# Nanobody replacements against an HPt domain-containing protein

The target is an HPt domain-containing protein from unclassified Acidobacteriota.

Target sequence: MAKNFIDLEELLERTENDRELMRDLLTIFKEEFPQRHQALREAVKSVNATQVVMEAHALKGMLSNLAAVEAATAVGELERLGRKNETSKFLESLSRFEAIAKELSRQVEACMAEVSG

Starting nanobody, numbered sequentially rather than by an antibody scheme: QLQLVESGGGLVQAGGSLRLSCTASGFTLLMGWFRQGPGKEREFVASINWSSGSTYYADSVKGRFTISRDNAKNTLYLQMNSLKSEDTAVYYCATSYGLDPETVAPEDYYYWGKGTRVTVSS

The predicted pose of the binder on its target:
Amino acid sequence: MAKNFIDLEELLERTENDRELMRDLLTIFKEEFPQRHQALREAVKSVNATQVVMEAHALKGMLSNLAAVEAATAVGELERLGRKNETSKFLESLSRFEAIAKELSRQVEACMAEVSG
Amino acid sequence: QLQLVESGGGLVQAGGSLRLSCTASGFTLLMGWFRQGPGKEREFVASINWSSGSTYYADSVKGRFTISRDNAKNTLYLQMNSLKSEDTAVYYCATSYGLDPETVAPEDYYYWGKGTRVTVSS
């Protein structure tokens, strides 16, 4: 059974059934996520805990607005690790986040197509 | 990339007024004004939800400053009245991914302008 990483019912509730606002949130994700994700990857590779915190925090905020709770929680773990300077766990945590984010991105594309159609 | 450009800063006497502007190059949901005085950390001034128009103000400026927007020009404003010397600062426009005007922490804002300087003289 396919796992739902974006909660459309919660997103509709959060946006007070404003489909234009919902589309705008999905558009911001599509436009902003790739750059933030790449910056997070680079911070992890360079073992830059301060930058991991900054980029993970930004991603967590973006994902929370989409009601993408599992993705937000996964990247929030990276933020926590960065704040505690537990850098040896960065790669494993990033890998878990990226698996969720890949499927989330597919689901966002599908949502955008249905909202437009 | 979303870009923010502030303008309208300058030198003004205490009790005077200034209107700051911030033009955004793209879509935004929550915008705010922050300021940084000499030797101080950046602090929240006011915010507005772009869609609803809901606002929130720091206690230190409430009743004296008014945040507003012009959606057609994609421009944010800060009308500053009854200025005091303690209002002297570089003022920054910023955006957040959030919707809640009570988002006051600078780390929750992800795009920042370069700032515009306001000096209030006695």

All structures and binding effects here, however plausible, are computed predictions rather than measurements.

## Step 1

The starting binder is the first reference. Its Tyr110 rests on target His57 and Ala58, while its Thr28 and Gly53 make no lasting contact. What does Thr28Ser/Gly53Ser/Tyr110Asp do?

Result: Predicted affinity decreases sharply, and no reliable binding pose emerges. Trading a broad ring for a short carboxylate is the likeliest cause, though the other replacements may contribute.

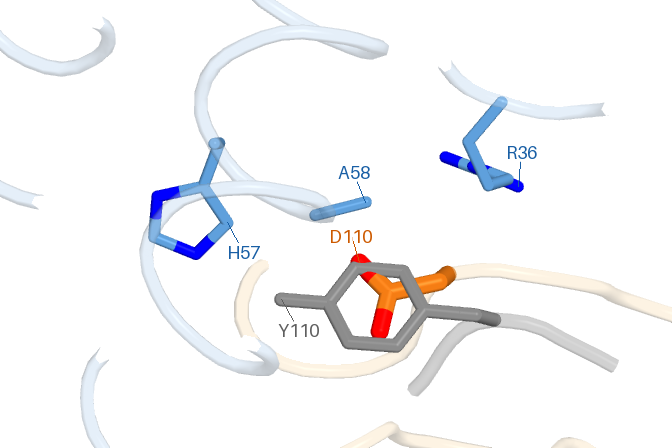
Tyr110Asp beside target Arg36, His57 and Ala58, with the old side chain gray, the new one orange and target residues blue. Only one of the repeated predictions is pictured each time, with dashes for its possible hydrogen bonds; only those that persist from model to model count as bonds in the text.

## Step 2

Binder Tyr97 lies against target Ile28, Glu32, Ala58 and Met62, hydrogen-bonds to Glu32 and Arg36, and has a backbone hydrogen bond with Asn65. Binder Phe27 touches target Asp24 and Ile28, and binder Ser51 grazes target Asp18. How does Phe27Lys/Ser51Arg/Tyr97Ile fare?

Result: It scores below the reference and cannot be placed with confidence. Removing two aromatic rings probably costs packing, and isoleucine's side chain cannot form hydrogen bonds.

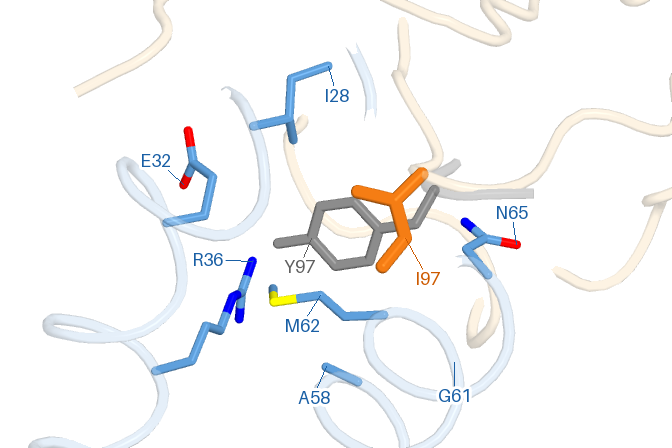
Tyr97Ile among target Ile28, Glu32, Arg36 and Met62.

## Step 3

Next to the well-connected Tyr97, binder Gly98 brushes target Asn65. Binder Asp108 hydrogen-bonds to target His57. What follows from Tyr97Lys/Gly98Ala/Asp108Ala?

Result: The variant is expected to be a much weaker binder, and its pose is uncertain. Lysine plausibly suits the partly nonpolar site poorly, while alanine lacks aspartate's hydrogen-bonding group.

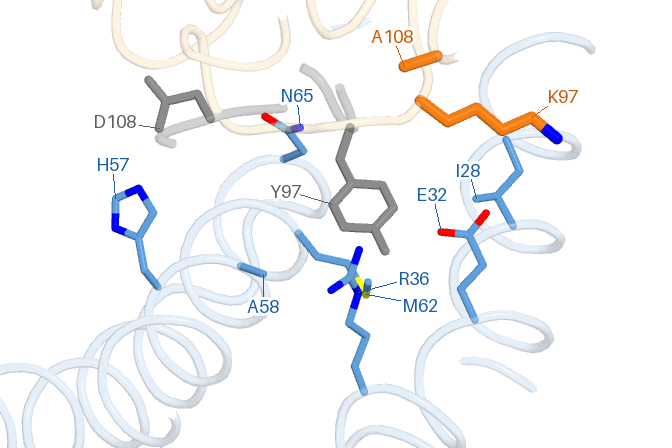
Tyr97Lys/Asp108Ala with target Ile28, Glu32, His57 and Met62.

## Step 4

Binder Leu29 sits against target Leu25 and Ile28, and binder Tyr110 covers target His57 and Ala58. What is the effect of Leu29Asn/Tyr110Gly?

Result: It scores far below the reference, with no dependable pose. A polar amide at one position and no side chain at the other probably strip nonpolar contact from two separate patches.

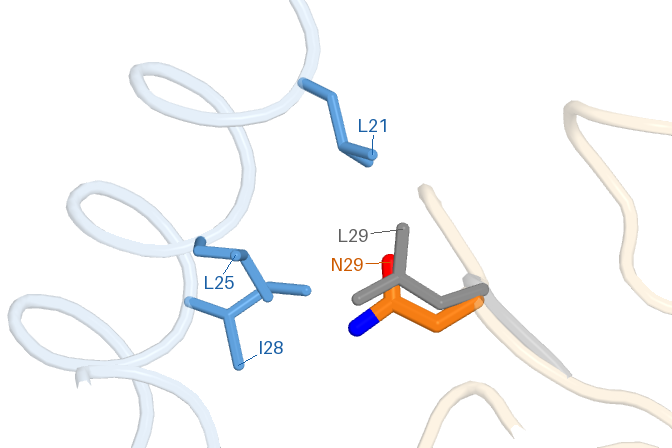
Leu29Asn, laid onto the reference pose, near target Leu21, Leu25 and Ile28.

## Step 5

Binder Ser51 and Leu99 only just reach target Asp18 and Leu21, respectively, and binder Ser96 has no regular target partner. How does Ser51Arg/Ser96Gly/Leu99Phe compare?

Result: Predicted affinity increases, and this variant becomes the reference. Arg51 lies along target Glu20 and forms salt bridges with it and Asp24. Phe99 meets target Arg14, Leu21 and Leu25. A long cation reaching acidic residues and a larger ring covering leucines are both plausible gains, but no replacement is tested alone.

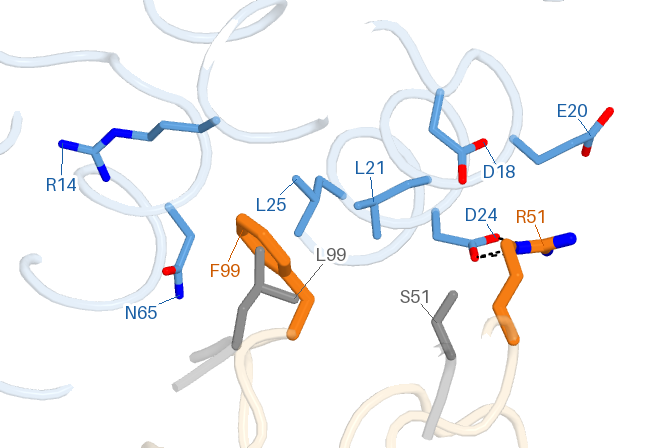
Ser51Arg/Leu99Phe with target Arg14, Glu20, Leu21, Asp24 and Leu25.

## Step 6

Binder Arg51 and Phe99 now hold those acidic and nonpolar patches, while binder Tyr110 covers target His57 and Ala58. What happens with Arg51Tyr/Phe99Tyr/Tyr110Arg?

Result: The variant is predicted to bind far more weakly and has no convincing pose. Tyrosine cannot keep the salt bridges at 51, and a hydroxyl at 99 or a charge at 110 may disturb packing.

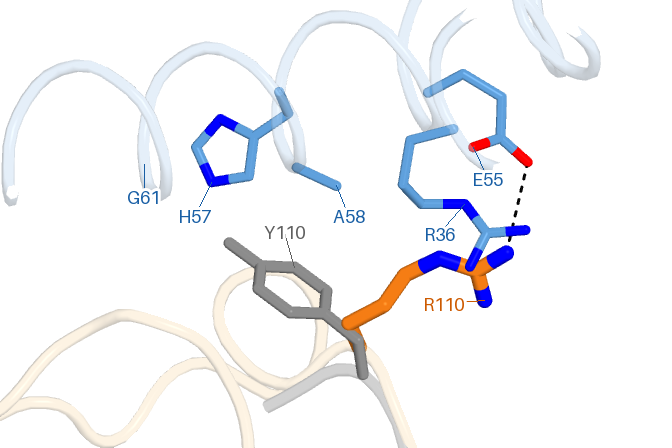
Tyr110Arg near target Arg36, Glu55, His57 and Ala58.

## Step 7

Binder Leu29 now touches target Leu21, Asp24 and Ile28. Binder Tyr97 shares target Ile28, and binder Phe99 shares target Leu21. Where does Leu29Arg/Tyr97Arg/Phe99Ile rank?

Result: It is far inferior by the score, and its placement is unresolved. Burying two arginines against largely nonpolar helix surfaces is probably costly, and two rings are lost as well.

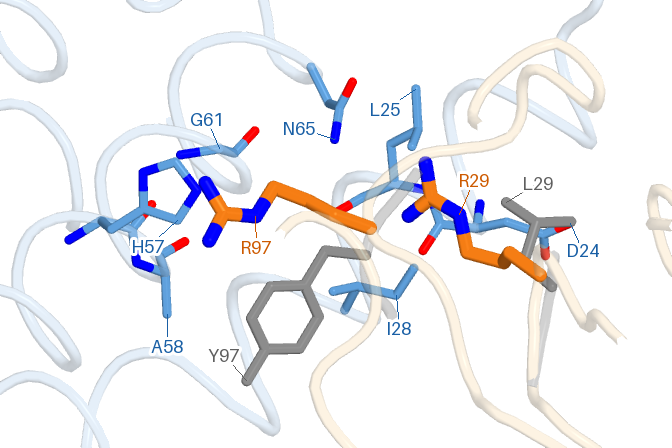
Leu29Arg/Tyr97Arg, overlaid on the reference pose, with target Asp24, Leu25, Ile28 and Ala58.

## Step 8

Binder Arg51 pairs with target Glu20 and Asp24, binder Tyr97 bonds to target Glu32 and Arg36, and binder Asp108 to target His57. What does Arg51Tyr/Tyr97Trp/Asp108Thr bring?

Result: Predicted affinity decreases steeply, with no trustworthy pose. Tryptophan is aromatic but bulkier and lacks the hydroxyl, so all three polar attachments may suffer together.

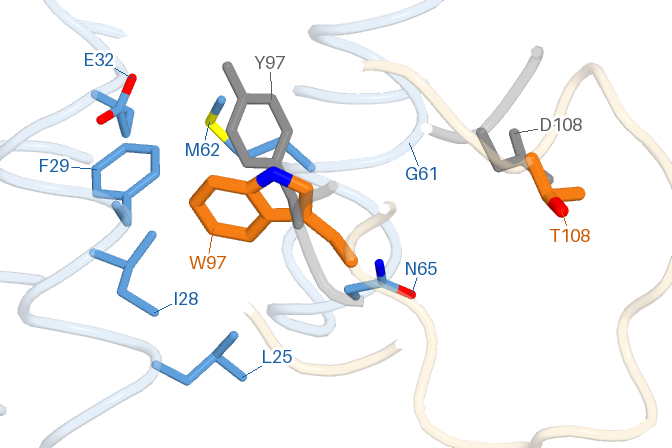
Tyr97Trp/Asp108Thr with target Ile28, Glu32, Met62 and Asn65.

## Step 9

Binder Tyr111 leans on target Glu32 and hydrogen-bonds to it, while binder Leu29 and Arg51 share target Asp24 among their partners. How does Leu29Asn/Arg51Tyr/Tyr111Gln perform?

Result: It scores far below the reference. No pose is reliable, but a combined loss of nonpolar packing and charge pairing is a reasonable explanation.

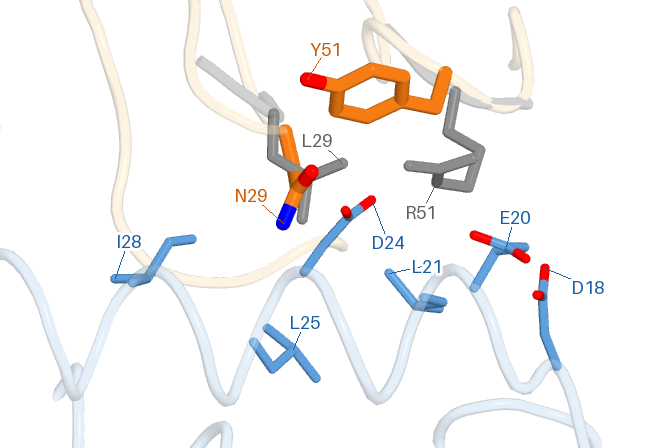
Leu29Asn/Arg51Tyr, laid onto the reference pose, beside target Glu20, Leu21, Asp24 and Ile28.

## Step 10

Binder Glu107 rests against target His57, the hydrogen-bond partner of binder Asp108. Binder Gly98 skims target Asn65. What comes of Gly98Leu/Glu107Asp/Asp108Ser?

Result: The variant is expected to be a weaker binder. Binder Leu98 and Phe99 gain packing against target Asn65, and binder Asp107 makes a backbone hydrogen bond with target His57. However, binder Ser108 holds nothing steadily, and binder Phe27 and Arg51 lose their packing and salt bridge with target Asp24. These losses seem to outweigh the gains.

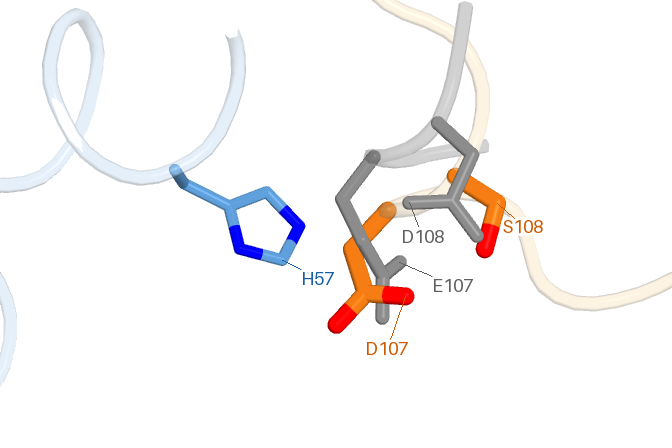
Glu107Asp/Asp108Ser beside target His57.

## Step 11

Binder Asp100 and Val104 have no persistent target contact, whereas binder Tyr110 lies over target His57 and Ala58. What does Asp100Asn/Val104Ile/Tyr110Asp do?

Result: It is predicted to bind much more weakly, and the complex is uncertain. Tyr110Asp has now fared badly with two different sets of companions, which suggests that the ring matters.

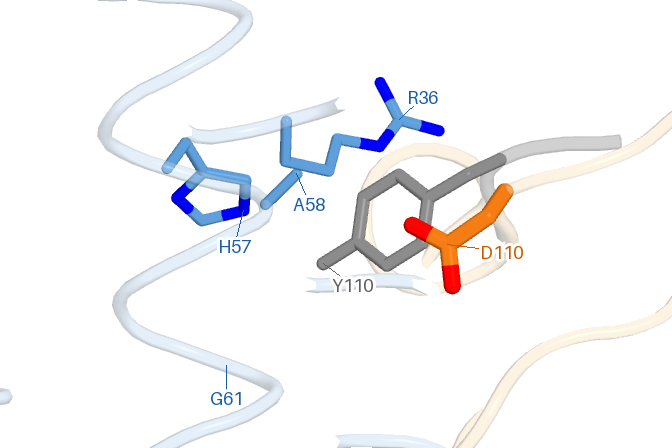
Tyr110Asp, overlaid on the reference pose, with target Arg36, His57, Ala58 and Gly61.

## Step 12

Binder Leu29 contacts target Leu21, Asp24 and Ile28, while binder Trp50 makes no stable contact. How does Leu29Ile/Trp50Arg fare?

Result: It is superior by the score and becomes the reference. Ile29 keeps those target partners and adds Leu25, while binder Arg50 gains none. Isoleucine may fit well in this setting, but an indirect effect of Arg50 is also possible.

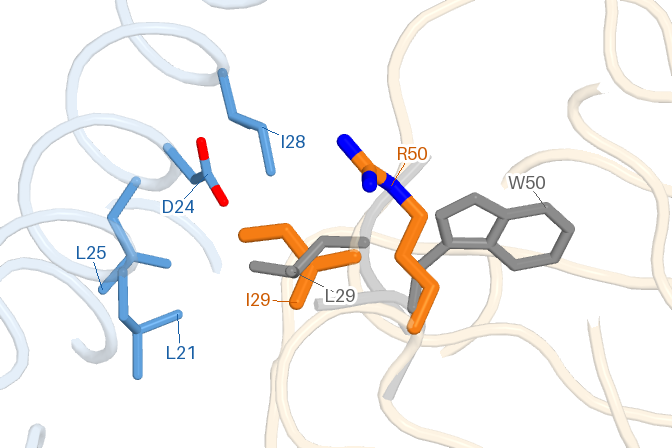
Leu29Ile/Trp50Arg with target Leu21, Asp24, Leu25 and Ile28.

## Step 13

Binder Tyr111 both touches and hydrogen-bonds to target Glu32, and binder Ala105 lacks a steady partner. What is the effect of Ala105Gly/Tyr111Val?

Result: Predicted affinity decreases. Val111 merely grazes target Arg36, with which binder Tyr110 gains a backbone hydrogen bond. Binder Tyr97 loses its bonds to target Glu32 and Asn65, suggesting that Tyr111 helps hold it in position.

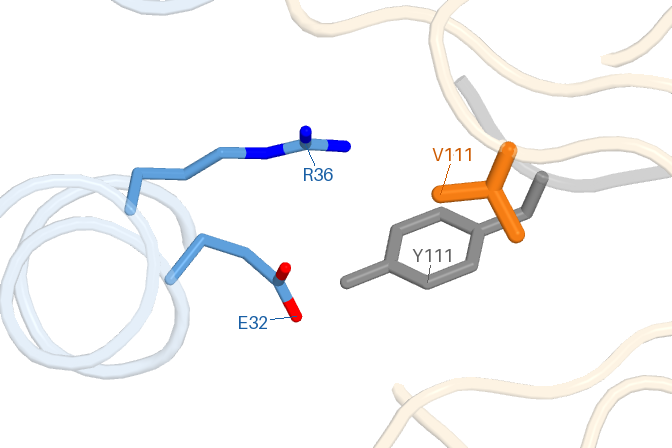
Tyr111Val beside target Glu32 and Arg36.

## Step 14

Binder Ile29 spans target Leu21, Asp24, Leu25 and Ile28, binder Tyr111 holds target Glu32, and binder Thr103 has no lasting contact. Where does Ile29Leu/Thr103Gln/Tyr111Val rank?

Result: It scores about level with the reference, which stays. Binder Tyr97 loses the same two bonds, and binder Leu29 keeps only target Asp24 and Ile28. Binder Gln103 brushes target Asn65 and binder Phe27 gains target Thr27, but the contacts do not clearly explain why the losses are tolerated.

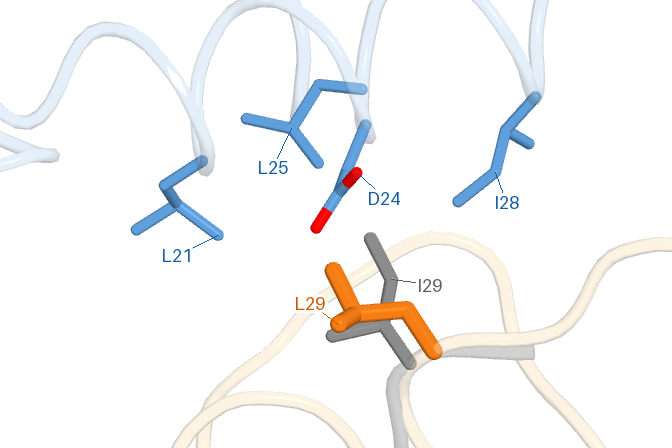
Ile29Leu among target Leu21, Asp24, Leu25 and Ile28.

## Step 15

Binder Gly53 has no regular target partner, unlike binder Tyr111 with its bond to target Glu32. What happens with Gly53Ser/Tyr111Val?

Result: The variant is far inferior by the score. Ser53 gains no contact, binder Tyr97 loses its bond to target Glu32, and binder Arg51 loses packing against target Glu20 and Leu21. Serine may restrict the loop carrying Arg51, compounding the loss of the tyrosine.

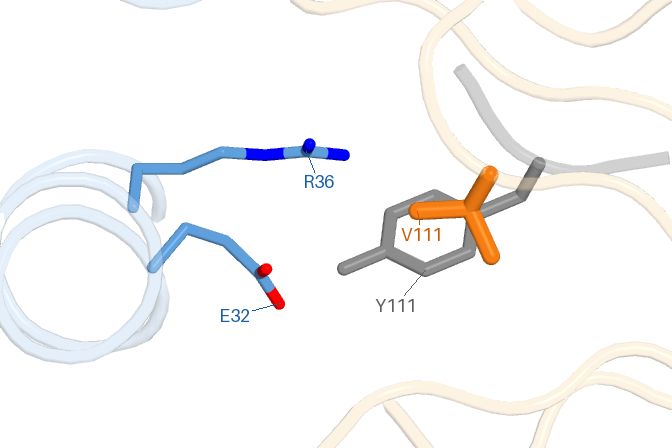
Tyr111Val with target Glu32 and Arg36.

## Step 16

Binder Ile29 and Phe99 both cover target Leu21 and Leu25, with the ring also reaching target Arg14 and Asn65. How does Ile29Arg/Phe99Val compare?

Result: It is expected to be a much weaker binder. The pose shifts, and Arg29 touches target Ile28 and forms a salt bridge with target Glu31. Val99 keeps only the leucines, while binder Phe27 leaves target Asp24 and Ile28. The new charge pair apparently cannot repay the disrupted packing.

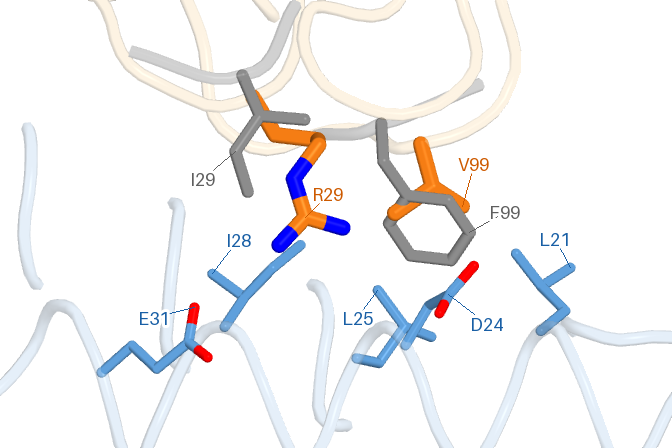
Ile29Arg/Phe99Val, with the old binder laid onto the new pose, near target Leu21, Leu25, Ile28 and Glu31.

## Step 17

Binder Tyr97 and Tyr111 both hydrogen-bond to target Glu32, and the former also to target Arg36 and Asn65. What follows from Tyr97Trp/Tyr111Val?

Result: Predicted affinity decreases greatly. Trp97 fits against target Ile28, Gly61, Met62 and Asn65 but makes none of those bonds, and binder Val111 scarcely reaches target Arg36. Aromatic bulk seems a poor substitute for the polar network.

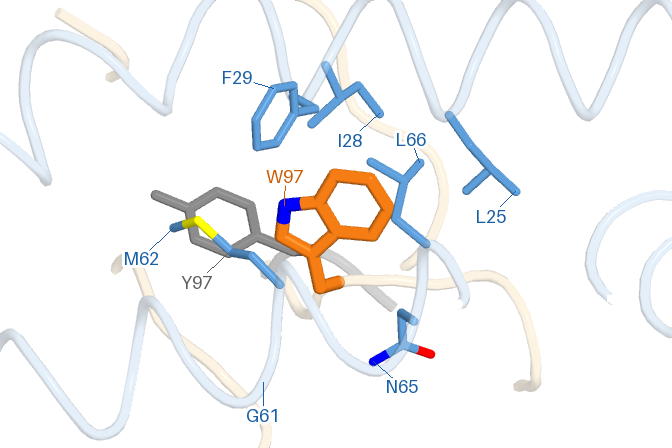
Tyr97Trp among target Ile28, Gly61, Met62 and Asn65.

## Step 18

Binder Ile29 lies against target Leu21, Asp24, Leu25 and Ile28, while binder Asn49 and Val104 make no sustained contact. What does Ile29Leu/Asn49Leu/Val104Ile bring?

Result: The variant is predicted to bind more tightly and becomes the reference. Leu29 keeps all those partners except target Ile28, binder Phe27 gains target Thr27, and binder Arg51 loses target Leu21. These contacts do not explain the gain. Leu49 and Ile104 have no steady target partners, but might stabilize the binder's loops.

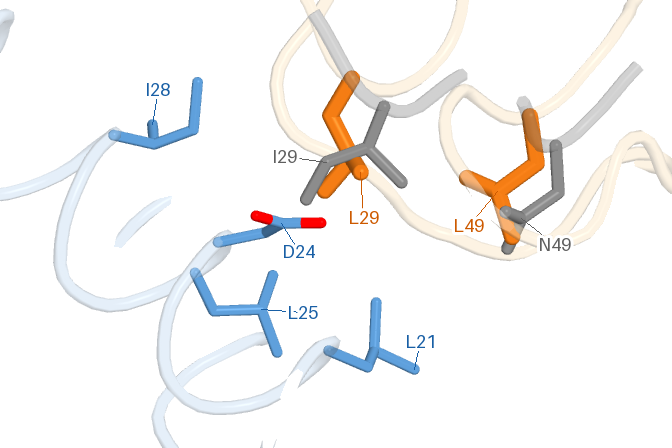
Ile29Leu/Asn49Leu with target Leu21, Asp24, Leu25 and Ile28.

## Step 19

Binder Phe27 covers target Asp24, Thr27 and Ile28. Binder Tyr97 bonds to target Glu32 and Arg36, and binder Asp108 to target His57. How does Phe27Leu/Tyr97Phe/Asp108Pro perform?

Result: It scores far below the reference, without a credible pose. Removing the hydroxyl and carboxylate probably breaks those bonds, and proline may also distort the loop.

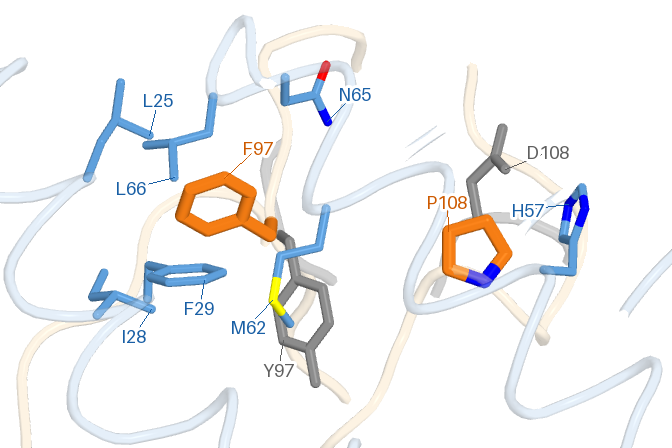
Tyr97Phe/Asp108Pro with target Ile28, His57, Met62 and Asn65.

## What the target wants

The best design comes from step 18 and scores far above the start, with a confidently modelled interface. It carries Asn49Leu/Trp50Arg/Ser51Arg/Ser96Gly/Leu99Phe/Val104Ile, position 29 having returned to leucine.

Final sequence: QLQLVESGGGLVQAGGSLRLSCTASGFTLLMGWFRQGPGKEREFVASILRRSGSTYYADSVKGRFTISRDNAKNTLYLQMNSLKSEDTAVYYCATGYGFDPETIAPEDYYYWGKGTRVTVSS

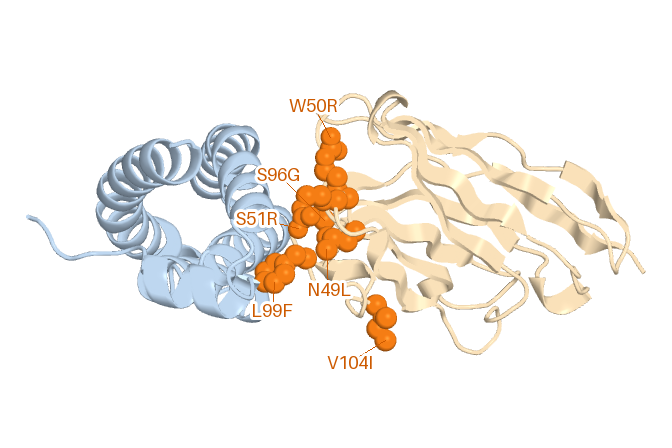
The final complex, with the target pale blue, the binder pale orange and side chains that differ from the start as orange spheres.

The predictions favor nonpolar cover for the helical surface around target Leu21, Leu25 and Ile28, supplied by phenylalanine at binder positions 27 and 99 and leucine or isoleucine at 29. Beside this patch, they favor arginine at binder position 51, paired with target Glu20.

They also favor tyrosines at binder positions 97 and 111, which combine packing with hydrogen bonds to target Glu32, the former bonding to target Arg36 too. Target His57 is best served by the ring of binder Tyr110 and hydrogen bonds with binder Asp108 and, through the backbone, Glu107.

The predictions disfavor polar or charged residues at binder position 29, every tested substitute for Tyr97, Asp108 or Tyr110, and usually valine at 111. Because the replacements come in groups, these preferences are inferences. A new contact seldom appears to be worth losing established packing or hydrogen bonds.